User: How can a nanobody grip a site made mostly of loops, where greasy side chains sit among charged groups and exposed backbone? The target is a bacterial DUF1905 domain-containing protein.

Target: MNNKTYEFIAEIKKVPDIDGAYIEFPYDIKQEFGKGRVKVSATFNGESYNGSLVNMGLKNEDGSICYIIGIRKDIRQKINKQVGEKIKVTIKERE

Starting nanobody: EVQLVESGGGVVQPGGSLRLSCVASRIIVSIRAMAWYRQTPGNQRDWLATIYVGDYTDYADSVKGRFTVSRDNAKNTVYLQMNSLRPEDTALYYCRDLPRGYWGQGTLVTVSS

A model of the two together, with the target as the first chain:
Amino acid sequence: MNNKTYEFIAEIKKVPDIDGAYIEFPYDIKQEFGKGRVKVSATFNGESYNGSLVNMGLKNEDGSICYIIGIRKDIRQKINKQVGEKIKVTIKERE
Amino acid sequence: EVQLVESGGGVVQPGGSLRLSCVASRIIVSIRAMAWYRQTPGNQRDWLATIYVGDYTDYADSVKGRFTVSRDNAKNTVYLQMNSLRPEDTALYYCRDLPRGYWGQGTLVTVSS
Repeated sequence: MNNKTYEFIAEIKKVPDIDGAYIEFPYDIKQEFGKGRVKVSATFNGESYNGSLVNMGLKNEDGSICYIIGIRKDIRQKINKQVGEKIKVTIKERE
Repeated sequence: EVQLVESGGGVVQPGGSLRLSCVASRIIVSIRAMAWYRQTPGNQRDWLATIYVGDYTDYADSVKGRFTVSRDNAKNTVYLQMNSLRPEDTALYYCRDLPRGYWGQGTLVTVSS
């Protein structure tokens, strides 16, 4: 298990045509964790959220896999942030 | 143009089972996250299940343990196996391509005695 904490600023992105949203993870999770899916403890502007880093089928500009984590509507409401806005994200692997 | 075609809906008794199919054209389901939703009249579409690249799956609490999402890459098809069906599962069921947001036309499931 990787004991590293990742901290970055990210834009809340929309899942098209529904009330779903996600954050892009700016690192390669295979390289960082040795896995194609990672369970994580996250914070979004300090608000705690347990989720997973996953491959939704998106690519970065360089053609590499763009991994994402979903951000639920209730979390977006608690931090008063909407799609298109930037938030401070922390991510740490969990069991 | 991308098309998603759902089938397998019908009328079943409570406790019954159905398997829904979603056949895709002009996208490859094995390299995209695919999801199932359902909708009752006058309400938003509710997320049920997602299958991610690498065959990792996730489920809404209301269906976890009863529904299973899977795919057959050779047939370019996504499935939703629904077991232990309840009257509240009555809805129009849609599959969805998550990266671009394409929807199918839906297939109706009615659970009634």

Expert: It has to cover the nonpolar patches while satisfying the polar groups. With each chain numbered sequentially, the nanobody's Ala33 and Val53 form backbone hydrogen bonds with the target's Met56 and Asn55, while its framework residues Tyr37 and Trp103 lie against target Ile18. All structures and outcomes here are computed, and none has been confirmed by experiment.

User: What does T57S do in CDR2?

Expert: It is predicted to be tolerated, without gain, so the start remains the working design. Thr57 only grazes target Arg37, and serine makes no lasting contact.

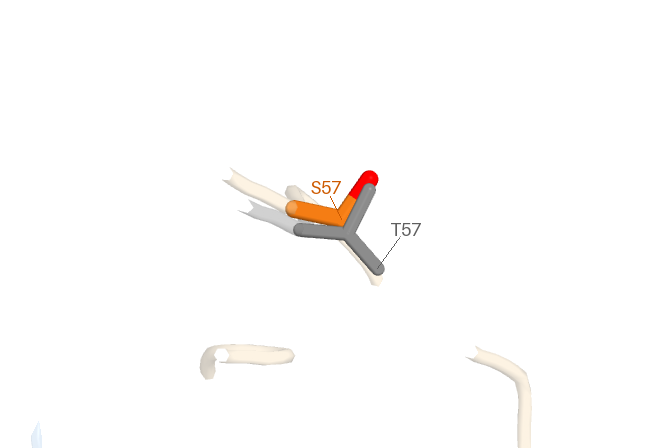
Close-up of T57S, with the old side chain gray and the new one orange; target residues, blue in these views, are too distant to appear. Throughout, dashed lines are the polar contacts of just the one model drawn; only those that persist from model to model count as bonds in the text.

User: And Y56R with R96P?

Expert: Predicted affinity falls. Tyr56 in CDR2 rests against target Gly36 and Arg37, while Arg96 in CDR3 touches target Ile18 and hydrogen-bonds to the Pro16 backbone. The variant has no reliable pose, but charge repulsion or the loss of that bond could contribute.

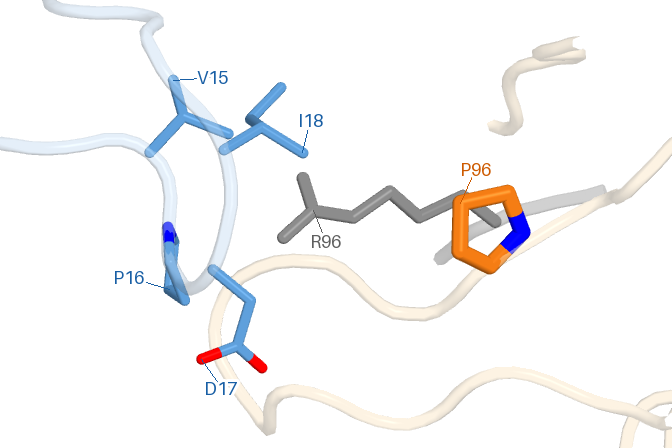
R96P, overlaid on the earlier pose, with target Val15 through Ile18.

User: What about Y52P and P99S?

Expert: The pair is expected to hurt. Tyr52 in CDR2 covers target Val54, and Pro99 in CDR3 meets target Met56. Both substitutions remove nonpolar surface, a possible cause, though the new placement is uncertain.

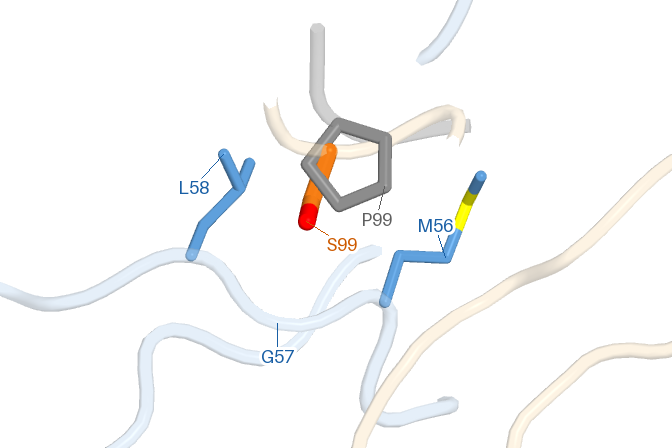
P99S beside target Met56, Gly57 and Leu58.

User: Y52L with Y56E?

Expert: This scores below the working design and has no trustworthy pose. Leucine stays greasy and glutamate could in principle pair with target Arg37, but neither offers the flat ring that lay against target Val54 or Arg37.

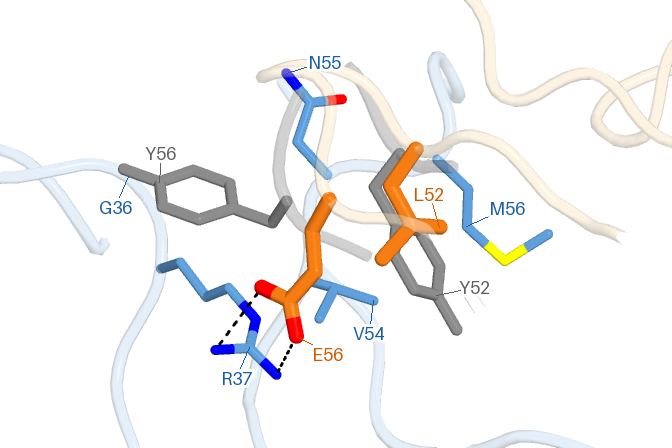
Y52L and Y56E with target Gly36, Arg37 and Val54 through Met56.

User: Y52M, plus G101L in CDR3?

Expert: A predicted loss, with the binding position unresolved. Flexible methionine may cover target Val54 less well, or leucine may be too large where Gly101 skims target Pro16 and Asp17.

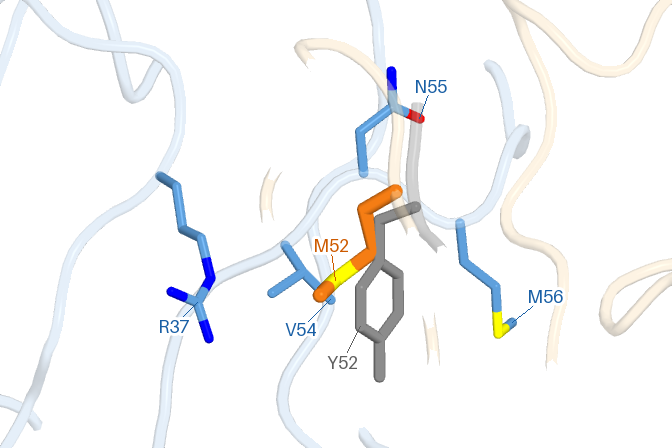
Y52M near target Arg37 and Val54 through Met56.

User: How do D58Y and R100K fare?

Expert: Predicted affinity rises, and this becomes the working design. In CDR2, Asp58 has no stable contact, whereas Tyr58 hydrogen-bonds to target Arg37 and Ser52, presumably through its longer reach. Tyr52 gains target Met56, although Tyr56 loses target Gly36. Lys100 in CDR3 only brushes target Pro16, as arginine does, so the contacts point to Tyr58 without isolating it.

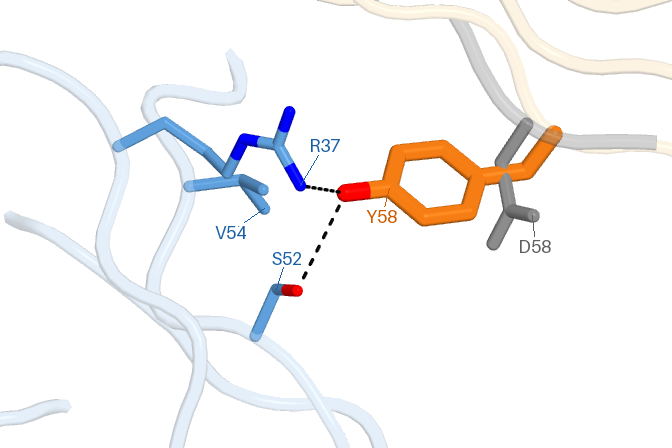
D58Y with target Arg37, Ser52 and Val54.

User: What about R32Y in CDR1, with Y52H?

Expert: The predicted loss is large, and no dependable pose emerges. Arg32 only skirts target Met56 and Gly57, while Tyr52 now covers both Val54 and Met56 on the target. A smaller, more polar histidine may suit that patch poorly.

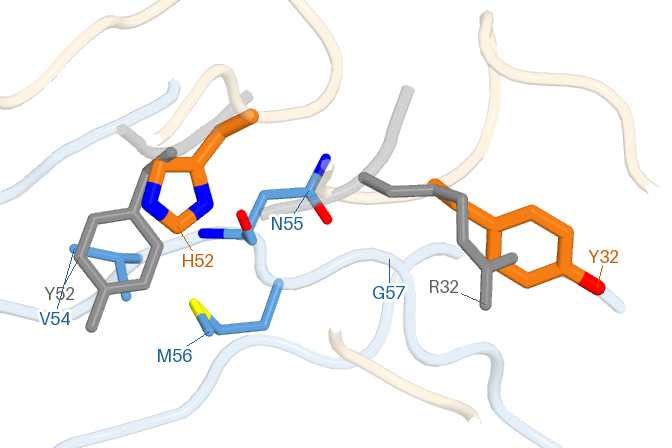
Y52H and R32Y beside target Val54 through Gly57.

User: Y52F together with Y58P?

Expert: They are predicted to be very damaging, leaving the pose uncertain. Phenylalanine keeps the ring that faces target Val54 and Met56, but proline cannot reproduce Tyr58's hydrogen bonds and may distort the backbone. Phenylalanine's own effect is unknown.

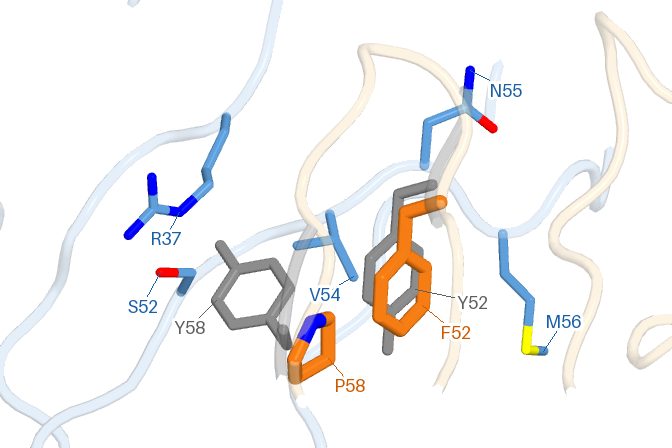
Y52F and Y58P with target Arg37, Ser52 and Val54 through Met56.

User: I31K and R32T, both in CDR1?

Expert: These are predicted to be advantageous and join the working design. Before and after, position 31 just grazes target Gly57, and position 32 grazes target Met56 and Gly57, so local contacts don't explain the gain. Elsewhere, Leu98 in CDR3 picks up target Val15.

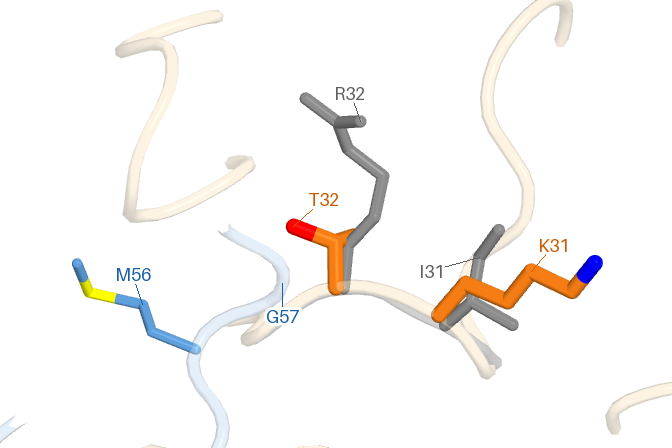
R32T and I31K near target Met56 and Gly57.

User: Y56K alone?

Expert: Predicted affinity falls sharply. In the current working design, Tyr56 lies against both Gly36 and Arg37 of the target. Lysine yields no reliable pose, but the lone substitution shows that this position matters, probably because a flat ring fits there better than a flexible, positive chain.

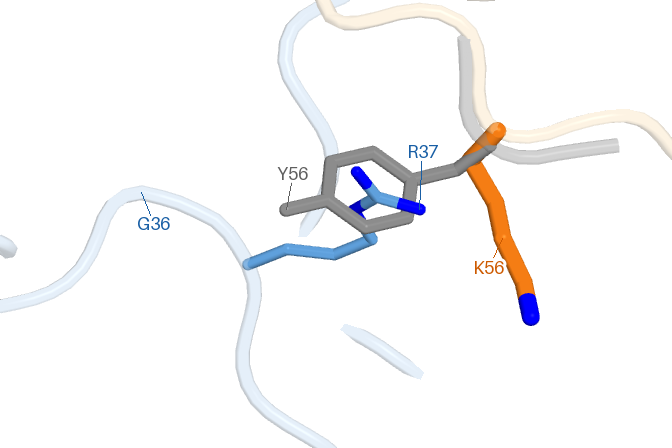
Y56K beside target Gly36 and Arg37.

User: Y52K with P99T?

Expert: This variant scores far below the working design and cannot be placed with confidence. Tyr52 covers target Val54 and Met56, and Pro99 meets target Met56 and Leu58. Polar replacements plausibly spoil this hydrophobic cluster.

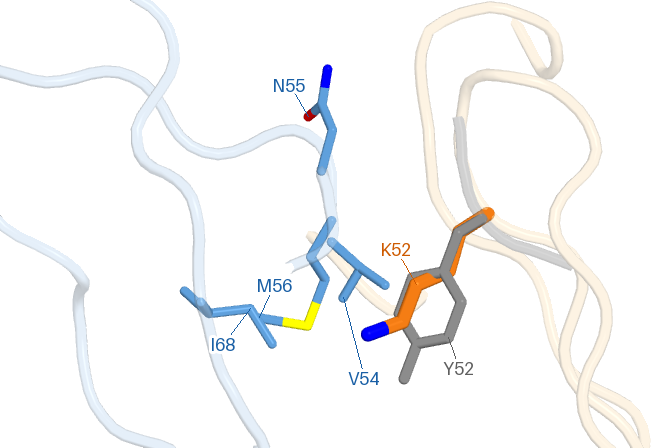
Y52K, overlaid on the earlier pose, with target Val54 through Met56 and Ile68.

User: A33P and Y56F?

Expert: They are expected to hurt badly, and the pose is unresolved. Ala33 in CDR1 nestles against target Met56 and bonds to its backbone, which proline, lacking an amide hydrogen, may prevent. Phenylalanine removes only the hydroxyl from the ring facing target Gly36 and Arg37, but cannot be judged separately.

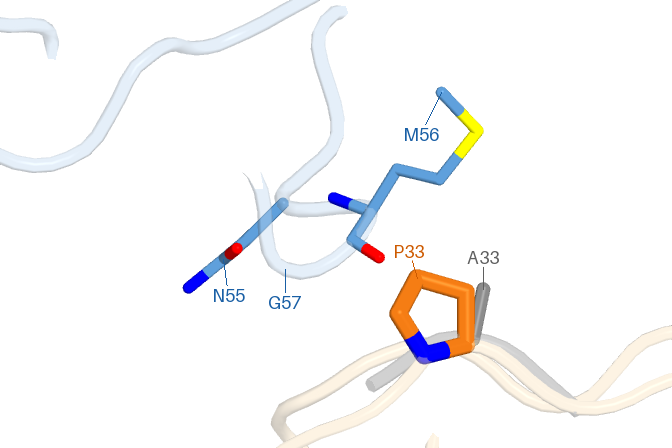
A33P, overlaid on the earlier pose, with target Asn55 through Gly57.

User: I28D and S30E in CDR1?

Expert: Predicted affinity is essentially unchanged, and neither is kept. Old and new residues alike have no lasting target contact, which is probably why two added negative charges matter so little.

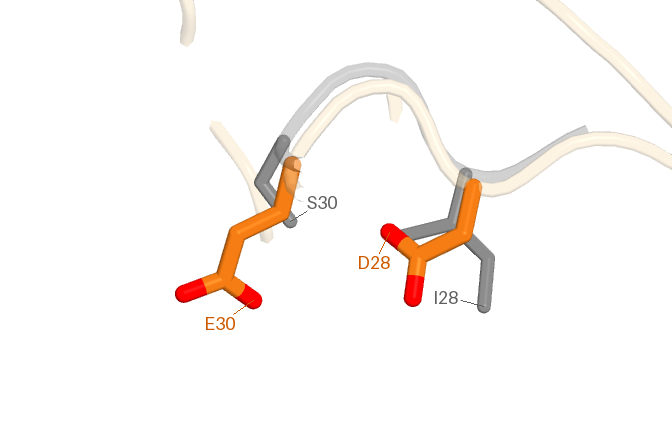
I28D and S30E, with no target residue close enough to draw.

User: V53P with G101A?

Expert: A large predicted loss. In CDR2, Pro53 still touches target Asn55 but loses valine's backbone hydrogen bond to it. Ala101 settles against target Asp17, which glycine only skims. The missing bond is the likelier cause.

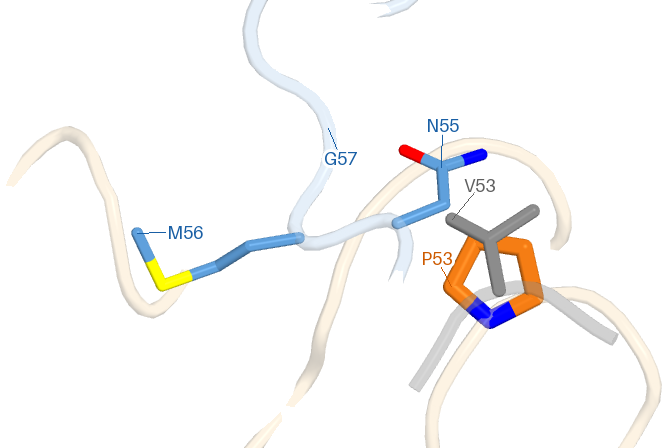
V53P beside target Asn55 through Gly57.

User: What about the reversions K31I and Y58D?

Expert: Predicted affinity drops steeply. Either residue at position 31 merely brushes target Gly57. Asp58, however, gives up tyrosine's hydrogen bonds to target Arg37 and Ser52 and its contact with Val54, while Tyr52 loses target Met56.

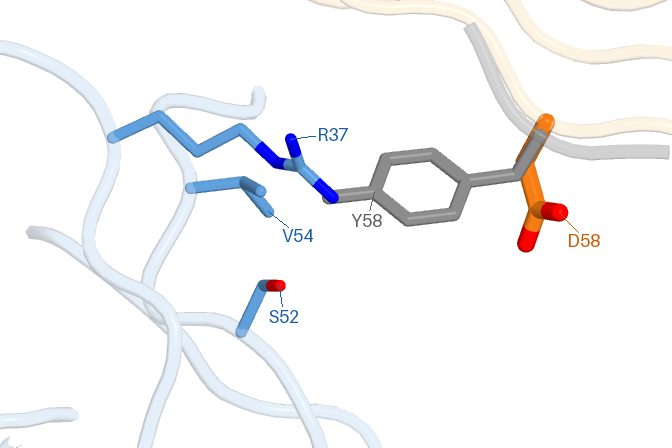
Y58D with target Arg37, Ser52 and Val54.

User: T32R and K100E?

Expert: These score below the working design. Position 32 still grazes target Met56 and Gly57, and position 100 target Pro16, but Leu98 loses target Val15. The effect may be indirect and cannot be assigned to either substitution.

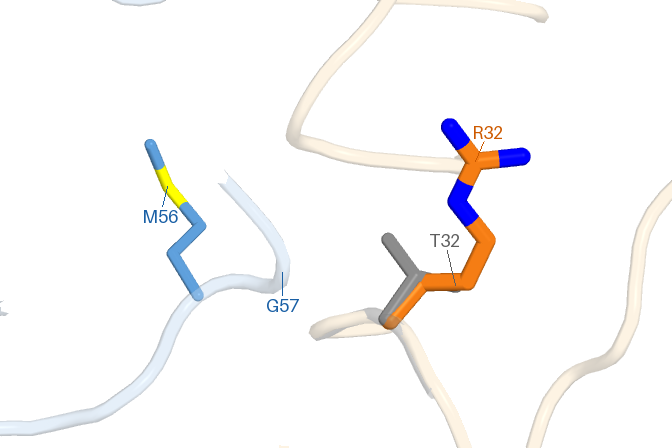
T32R near target Met56 and Gly57.

User: Y58D with K100S?

Expert: The combination is predicted to be highly damaging. Asp58 again forfeits target Arg37, Ser52 and Val54, and Ser100 loses lysine's faint touch on target Pro16. Contacts from Tyr52 to target Met56 and Leu98 to target Val15 also vanish. Two large losses sharing Y58D suggest that the tyrosine matters.

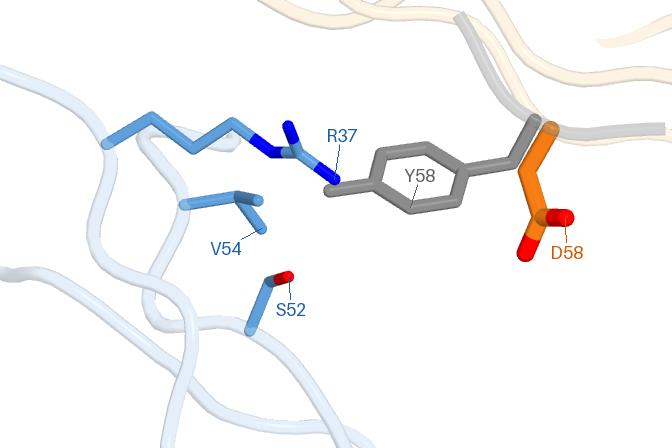
Y58D beside target Arg37, Ser52 and Val54.

User: And G101A by itself?

Expert: It is expected to help, and it enters the working design. Where glycine only skims target Pro16 and Asp17, alanine sits against both, its methyl apparently filling a small gap. This also points to V53P as the source of their joint loss.

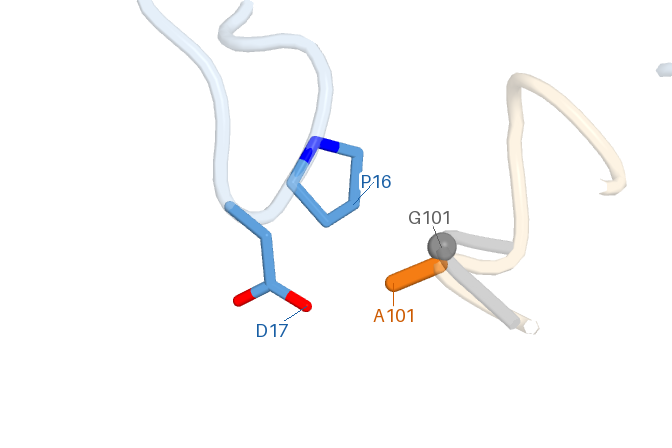
G101A with target Pro16 and Asp17.

User: Which design is best overall?

Expert: The one carrying I31K, R32T, D58Y, R100K and G101A. It scores far above the start, with a confidently predicted interface in which Thr32 also hydrogen-bonds to the target's Met56 backbone.

Final nanobody: EVQLVESGGGVVQPGGSLRLSCVASRIIVSKTAMAWYRQTPGNQRDWLATIYVGDYTYYADSVKGRFTVSRDNAKNTVYLQMNSLRPEDTALYYCRDLPKAYWGQGTLVTVSS

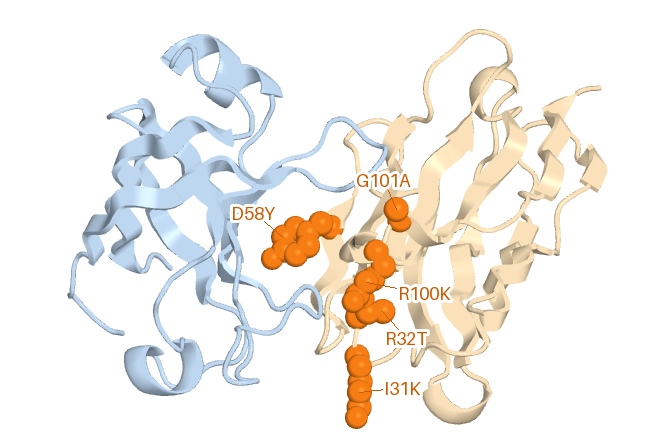
The final complex, target pale blue and nanobody pale orange, with side chains that differ from the start as orange spheres.

User: So what does this target want from a binder?

Expert: The predictions favor backbone pairing from binder Ala33 and Val53 to target Met56 and Asn55, with nonpolar cover for Met56 from Tyr52, Leu98 and Pro99. Around target Arg37, they favor the ring of Tyr56 and the hydrogen bonding of Tyr58. Along the target loop from Val15 to Ile18, the binder keeps Arg96's hydrogen bond, hydrophobic Tyr37, Leu98 and Trp103, and a small alanine at 101.

They disfavor proline at the backbone-pairing positions, lysine at 56 and aspartate at 58. Every variant replacing Tyr52 also scores lower, though each carries a second substitution. Binder positions 28, 30 and 57 appear to tolerate the changes tried.